The target was the protein-export chaperone SecB from Dethiosulfovibrio.

Target sequence: MLLLRKMTISTGCVLRFTDYKLERACFEGNPNYEKREGMIPLDLSLNREMKSISENSFSLSISVDVFEKPRENNYPFSVGVTVSGFFQVDDSVGLDLKNKLIETNAAAILFPYVRSIISQITLMANTDSTLILPPVNFVEMLRSEETKKTSE

Starting minibinder sequence: SFIEILREIKESSLEFIKEIYEELGFKKYPAFLQNLGEDVAESLSYANEGLVDEYADEYSEEEVAEMRQILADFKADIEALRAEYKARIEAANQ

Computed backbone of the complex, before any changes:
């Protein structure tokens, strides 16, 4: 369970993943949950936020919330996680490619850690099954996020 | 150049996946931890494909073919790395 915190991570000289922090972890059971036949459709929200620390250092926060408002929606529980990752980009990378690495490769590194943490929380909460989120196509998501950022 | 940077991205991606497998060591973990290296590898493969797709129109067909070969080599290297660590884990547990 502590493996994620013990890892020393190096991604070479172009993009370095230097650290991560768990910013938020929450779980809420639904005591009024009415079990039904069939699979519960996965209801999740994904959000991300990037902050520049310096010219070549930045942080990326990924928030995932699953089964929000479980009592209103008759979900067995809700779970939410926010993880911040800390990254450095090599000086030799041009600005356009730097921005793409920040938006795509950094998220590709950090999201599997978020998925793992969510699975650990649901395992510890002793739900009927450990929740394993599906893979996310970060390229397609980042195109959508990029459009939103330029309009804001 | 972009192709040289893409090679560096491929090599550093592989190095990162190796570090995950080494941190997992030869221990069995619950599936969500045991699969972290594979998860990251798949995620980075999609991201690296996206980089090439984003820039492909700016380069010749020959240059794009070289970029696609780098992506194919990365996928082959991921599979080889996964097989190596599975074999080492099995050997350590016998």
């Amino acid at each position: 369970m502590l493996l994620l915190r013990k890892m020393t991570i190096s991604t070479g000289c172009v993009l370095r993943f230097t650290d991560y922090k768990l910013e938020r972890a929450c779980f809420e059971g639904n005591p009024n949950y009415e079990k039904r036949e069939g699979m519960i459709p996965l209801d999740l929200s994904l959000n991300r936020e990037m902050k520049s620390i310096s010219e070549n250092s930045f942080s990326l926060s990924i928030s995932v919330d699953v089964f929000e408002k479980p009592r209103e929606n008759n979900y067995p529980f809700s779970v939410g996680v926010t993880v911040s990752g800390f990254f450095q980009v090599d000086d030799s990378v041009g600005l356009d490619l730097k921005n793409k690495l920040i938006e795509t490769n950094a998220a590709a590194i950090l999201f599997p850690y978020v998925r793992s943490i969510i699975s650990q929380i649901t395992l510890m909460a002793n739900t009927d099954s450990t929740l394993i989120l599906p893979p996310v196509n970060f390229v397609e998501m980042l195109r959508s996020e990029e459009t939103k950022k330029t309009s804001e | 150049s972009f192709i040289e940077i893409l090679r560096e991205i491929k090599e550093s991606s592989l190095e990162f996946i190796k570090e995950i497998y080494e941190e997992l060591g030869f221990k069995k973990y619950p599936a969500f931890l045991q699969n972290l290296g594979e998860d990251v590898a798949e995620s980075l493969s999609y991201a690296n494909e996206g980089l090439v797709d984003e820039y492909a129109d700016e380069y010749s067909e020959e240059e794009v073919a070289e970029m696609r070969q780098i992506l194919a080599d990365f996928k082959a290297d991921i599979e080889a790395l996964r097989a190596e660590y599975k074999a080492r884990i099995e050997a350590a547990n016998q």

All structures and effects described here were computed from predicted models of the interface, and none was measured.

The first step combined the binder replacements E8P and E23L in helix 1 with E54I in helix 2, and it ranked about level with the start, which remained the baseline. P8 mostly lost touch with target V14, while L23 lay against target L3 instead of M7. I54 still touched target K100 but could not form a salt bridge, so that charge pair seemed dispensable here.

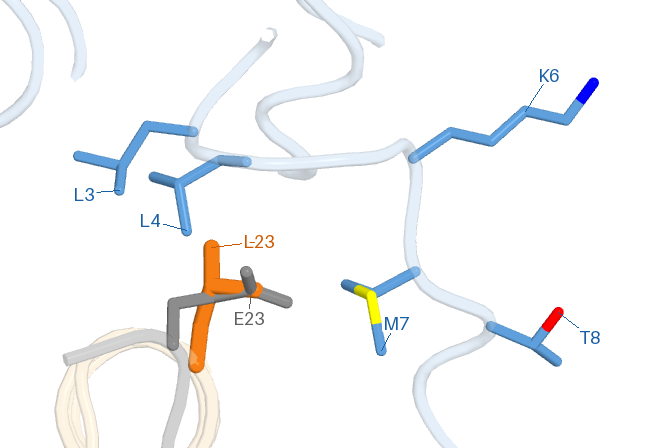
E23L near target L3 and M7, with the old side chain in gray, the new one in orange and target residues in blue. In every panel, a dashed line is a polar contact in that particular model; the description keeps to bonds found in a majority of the models.

F16W in helix 1, with S43M and N48Q in helix 2, ranked lower and was dropped. F16 had nestled among target I9, T11, F17, I109 and Y113, whereas the bulkier tryptophan kept only F17. M43 reached a hydrophobic patch around target F111 and V136 but gave up serine's hydrogen bond to the A108 backbone. Q48 still bonded to target N105. Either of the first two changes could have been costly.

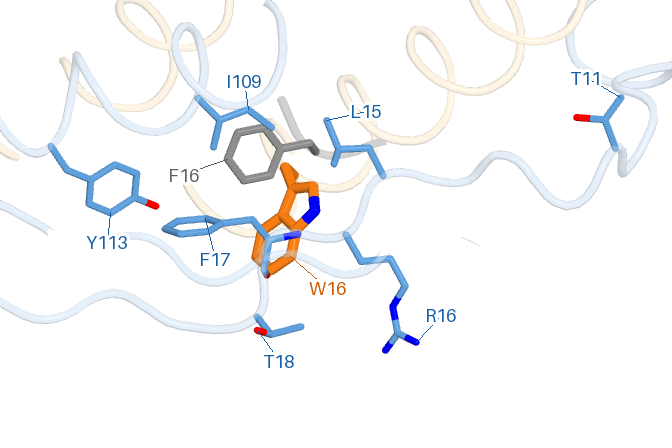
F16W with target F17, I109 and Y113.

Next, F32L in the loop between these helices, together with V40W and S43D in helix 2, came out behind in the prediction and was discarded. L32 lost phenylalanine's contacts with target S119, Q120 and L123. W40 added contacts with target I109 and Y113, and D43 traded the A108 backbone bond for a salt bridge to target R115. The pose shifted, and the gains apparently did not cover the losses.

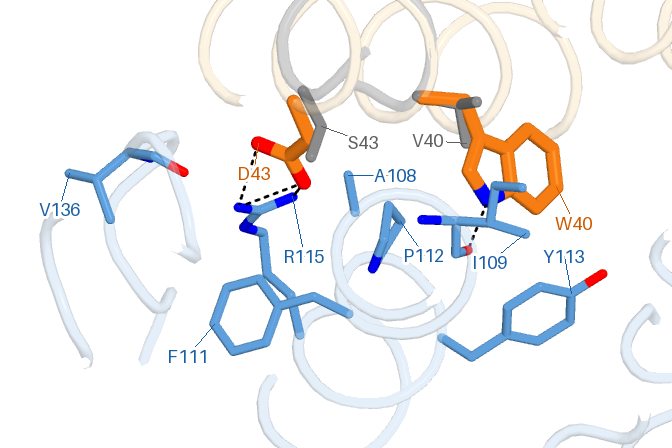
S43D and V40W around target A108, I109, P112 and R115.

The predicted effect of F32L, D39A and S43N was negative, leaving the baseline unchanged. L32 retained only target Q120. In helix 2, A39 stayed against target P112 but had no charge to offer R115, and N43 lacked the bond to the A108 backbone. Each substitute tried for S43 had lost that bond, hinting that a small hydroxyl suited the site, though none was tested alone.

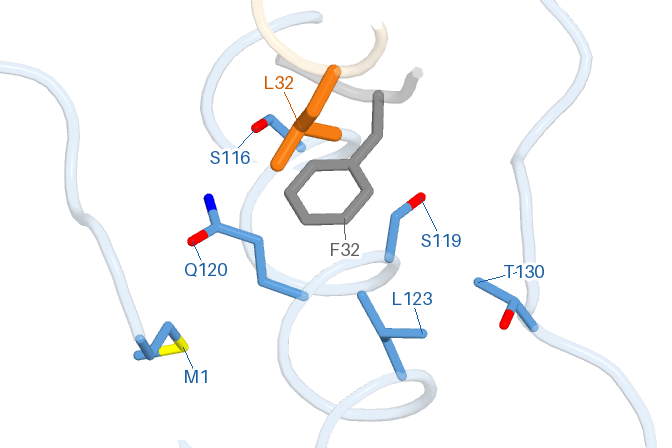
F32L beside target S119, Q120 and L123.

F16Y alone made little difference to predicted binding and was not kept. Tyrosine preserved the contacts with target F17 and I109, exchanged I9 and T11 for M7, and hydrogen-bonded to Y113. The site accommodated a hydroxyl, but the new bond brought no net benefit.

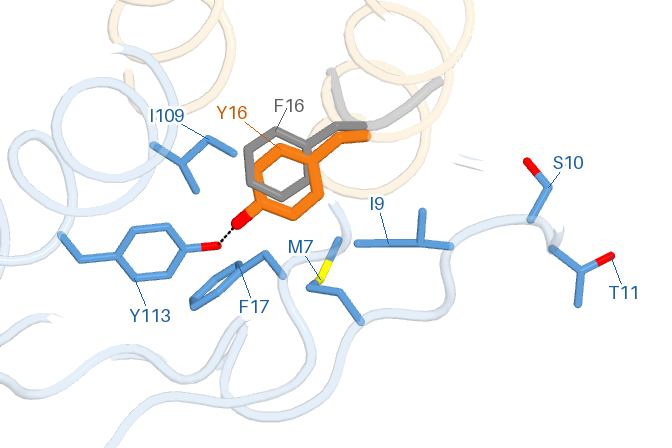
F16Y among target M7, F17, I109 and Y113.

With E8K, S12N and D39L, the ranking again held roughly steady, and so did the baseline. K8 touched target V14 as glutamate had. In a shifted pose, N12 in helix 1 bonded to the backbone of target L15 rather than T11. L39 lost the salt bridge to target R115, so that loss was tolerable, perhaps offset by new contacts such as binder I5 against target V93 and L101.

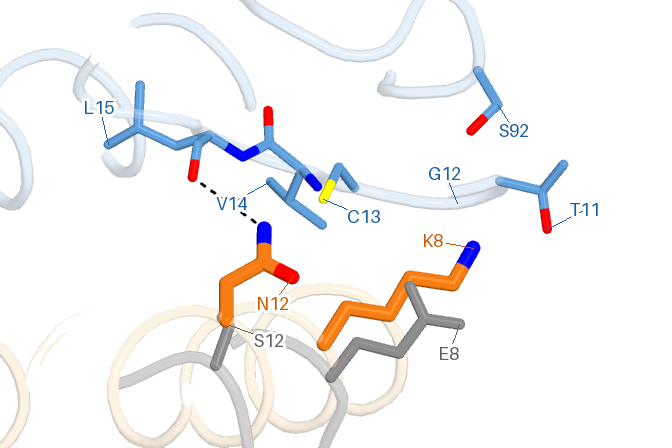
S12N and E8K along target residues T11 to L15.

L33I in the loop, plus L36Y and D39V in helix 2, was predicted to diminish binding and was set aside. I33 lost target L4, and V39 touched R115 without pairing with its charge. Y36 kept leucine's neighbours and added target S116 and a bond to the Y113 backbone, but the combination still did not pay off.

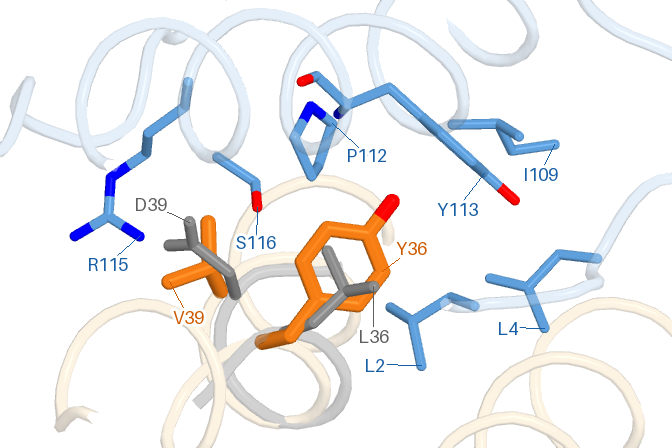
L36Y and D39V near target P112, Y113, R115 and S116.

The single replacement F32M was about neutral in the prediction and was not adopted. The flexible methionine kept target Q120 while losing S119 and L123. Since L32 had shown the same reduced contact in the D39A design, that design's decline probably owed more to its other replacements.

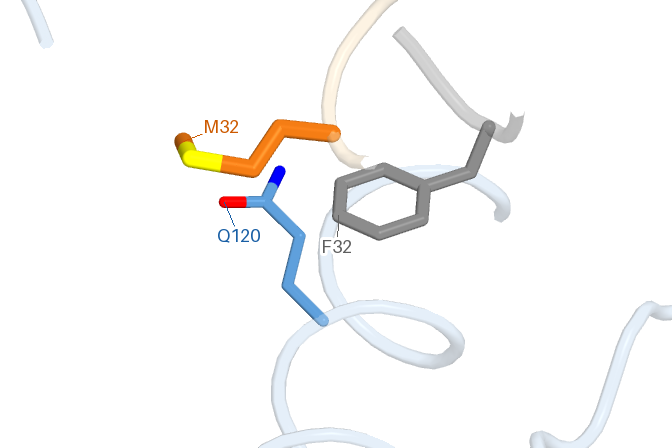
F32M beside target Q120, with the old binder laid onto the new pose.

I9V and F16A, both in helix 1, ranked about the same as the baseline, which stayed in place. V9 moved from target V14 and L101 to N105, and A16 only grazed I109. The pose shifted, bringing binder I5 against target K98 and L101. That may have compensated, but a large ring at position 16 was evidently not essential to the prediction.

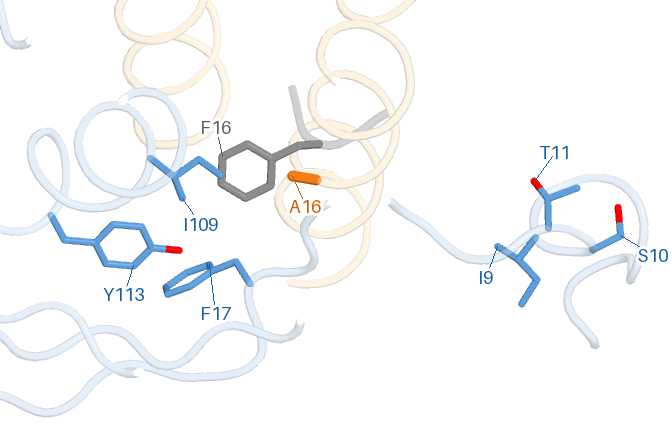
F16A with target F17, I109 and Y113.

E8Q with S12E came out ahead in the prediction and became the baseline. Q8 stayed against target V14. Where serine had bonded to the backbone of target T11, E12 bonded to the backbone at C13, V14 and L15. A carboxylate can accept hydrogen bonds from successive NH groups in an exposed loop, making E12 the likelier contributor, although removing the nearby charge at position 8 may have helped.

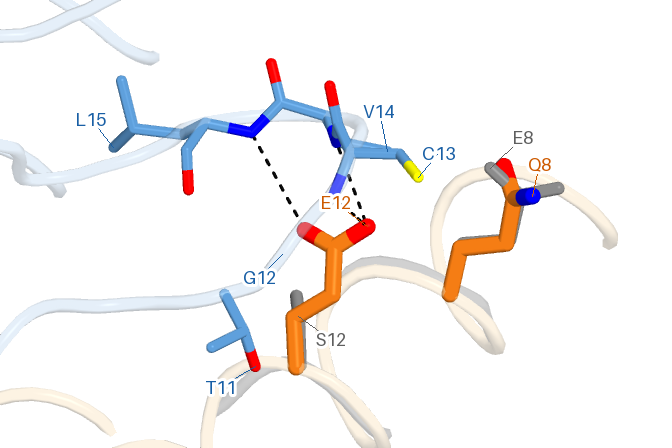
S12E and E8Q alongside target G12, C13, V14 and L15.

E23M and N48F ranked far lower than this new baseline and were rejected. M23 lost the contact with target M7, and F48 could not replace asparagine's hydrogen bond to target N105. Neither found a stable partner. Because position 23 had earlier tolerated leucine, the lost polar bond was the stronger suspect.

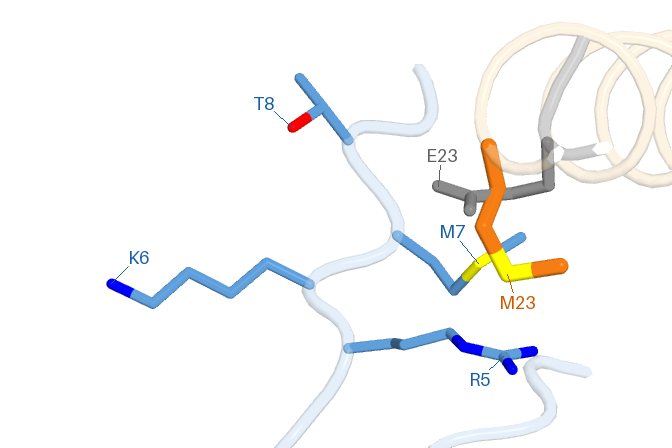
E23M near target M7.

L24Q, in helix 1, was predicted to boost binding and was carried forward. Leucine had only brushed target M7, and glutamine made no lasting contact, so the contacts did not explain the gain. A polar side chain may simply have suited this peripheral position.

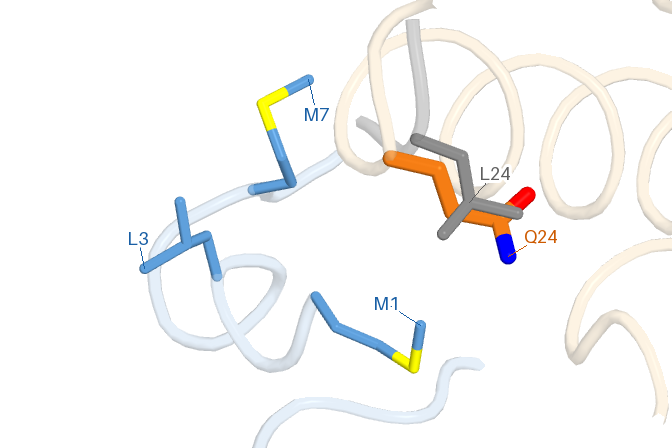
L24Q near target M1, L3 and M7.

The predicted effect of I9D, F16L and E54D was positive, and all three entered the baseline. D9 kept target V14, reached L101 and made a hydrogen bond to N105 that isoleucine could not form. L16 preserved the hydrophobic contacts with target F17 and I109, while D54 formed its salt bridge with target R143 instead of K100. The pose also shifted, bringing binder F2 against target K98 and L101, so no single replacement could take the credit.

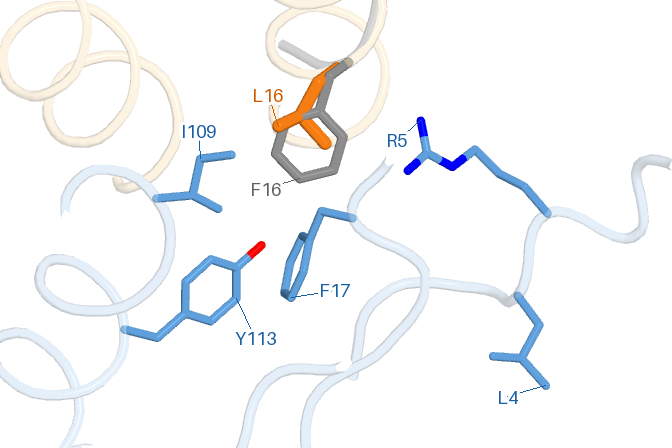
F16L with target F17 and I109.

E12L, E23L and L44A came out far behind in the prediction and were not retained. The complex could not be placed reliably, leaving the new contacts unknown. Leucine could not supply E12's side-chain bonds to the target backbone, and alanine removed most of a helix 2 side chain that had covered target N105, A108 and I109. Both were plausible causes, whereas E23 had had no stable contact to lose.

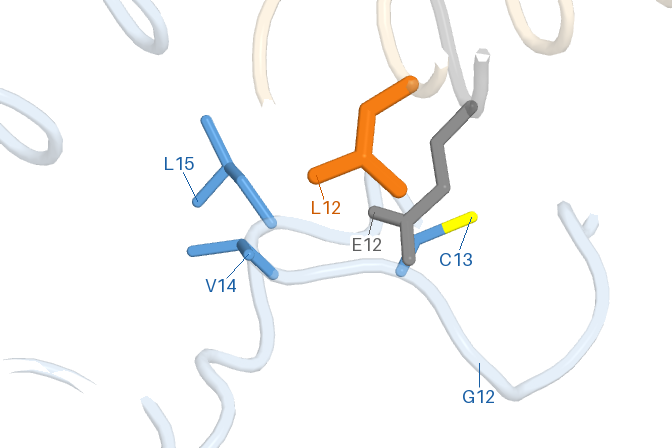
E12L beside target residues G12 to L15.

E12Q with D39R was predicted to diminish binding sharply, so the baseline stood. Q12 lost the backbone bonds to target V14 and L15 despite its similar shape, and binder Q8 also lost its hold on that loop. R39 put a positive charge beside target R115, where aspartate had been attracted. Lost anchoring and repulsion could both have contributed.

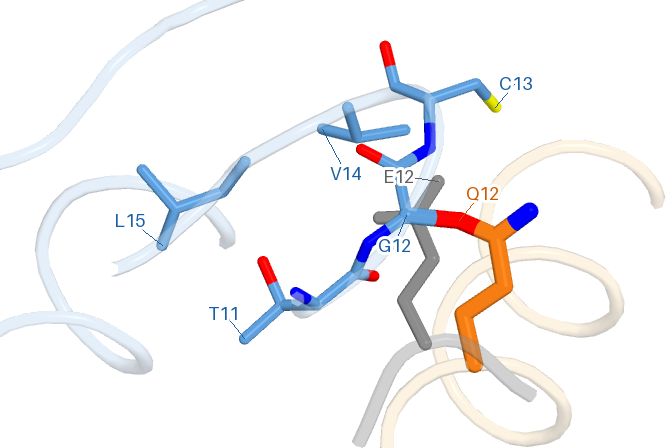
E12Q beside target G12, C13, V14 and L15.

L16I left the ranking essentially unchanged, and leucine was kept. Isoleucine touched the same target residues, F17 and I109, suggesting that the site was indifferent to where the side chain branched.

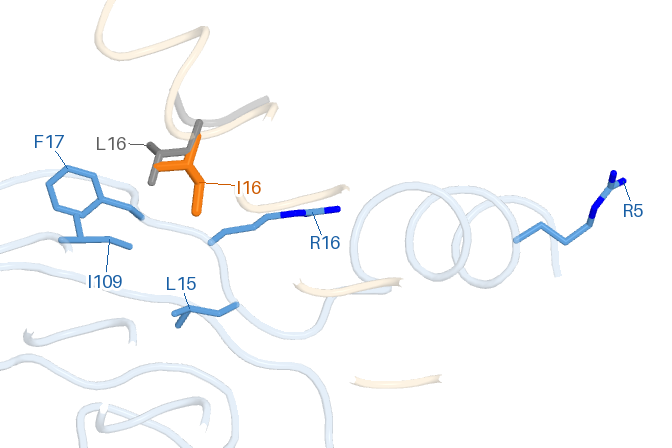
L16I with target F17 and I109.

E19M and I20N, both in helix 1, ranked much lower and were discarded. M19 lost the salt bridge to target R5, and the polar N20 gave up isoleucine's contact with target Y113, only skimming M7. The pose shifted, and binder F2 lost target K98 and L101. Removing a charge pair and its hydrophobic neighbour together probably unsettled the helix's seating.

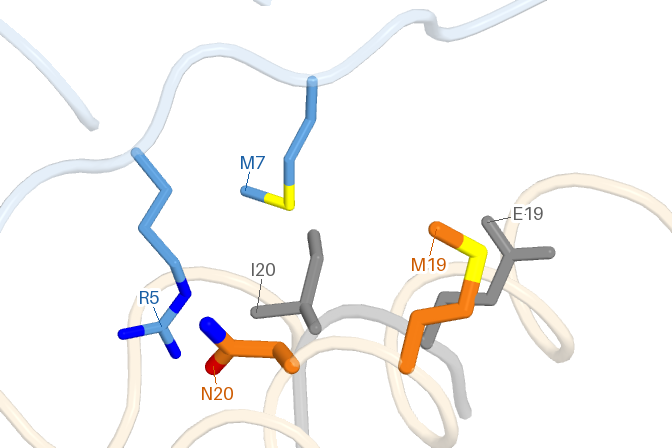
E19M and I20N near target R5 and M7, with the old binder laid onto the new pose.

The best design carried E8Q, I9D, S12E, F16L, L24Q and E54D. It ranked far higher than the start, with a confidently predicted interface.

Final sequence: SFIEILRQDKEESLELIKEIYEEQGFKKYPAFLQNLGEDVAESLSYANEGLVDDYADEYSEEEVAEMRQILADFKADIEALRAEYKARIEAANQ

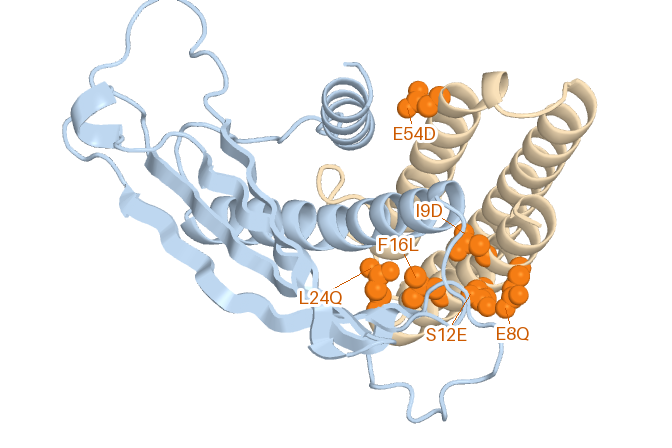
The final complex, with the target in pale blue, the binder in pale orange and the side chains that differ from the start as orange spheres.

Overall, the predictions favored hydrophobic contacts framed by well-placed polar groups. In binder helix 1, that meant glutamate at 12 for the target backbone around V14 and L15, supported by Q8, along with D9 for target N105 and E19 for R5. Binder F2 and I20 supplied nonpolar surface for target L97, L101 and Y113. Position 16, facing target F17 and I109, was permissive, and a medium aliphatic side chain sufficed.

In helix 2, the predictions favored hydrophobic L36, V40 and L44 over the target's A108 to Y113 stretch, with L51 and Y55 against target L97 and K100. Binder S43 suited the target's A108 backbone and N48 its N105, while D39 and D54 complemented target R115 and R143, though salt bridges at those two binder positions were not indispensable.

The changes to avoid, with the caveat that all were tested in combinations, were swapping E12 for leucine or glutamine, placing a positive charge at 39, enlarging S43, shrinking L44, putting phenylalanine at 48, and stripping both the charge at 19 and the hydrophobic side chain at 20.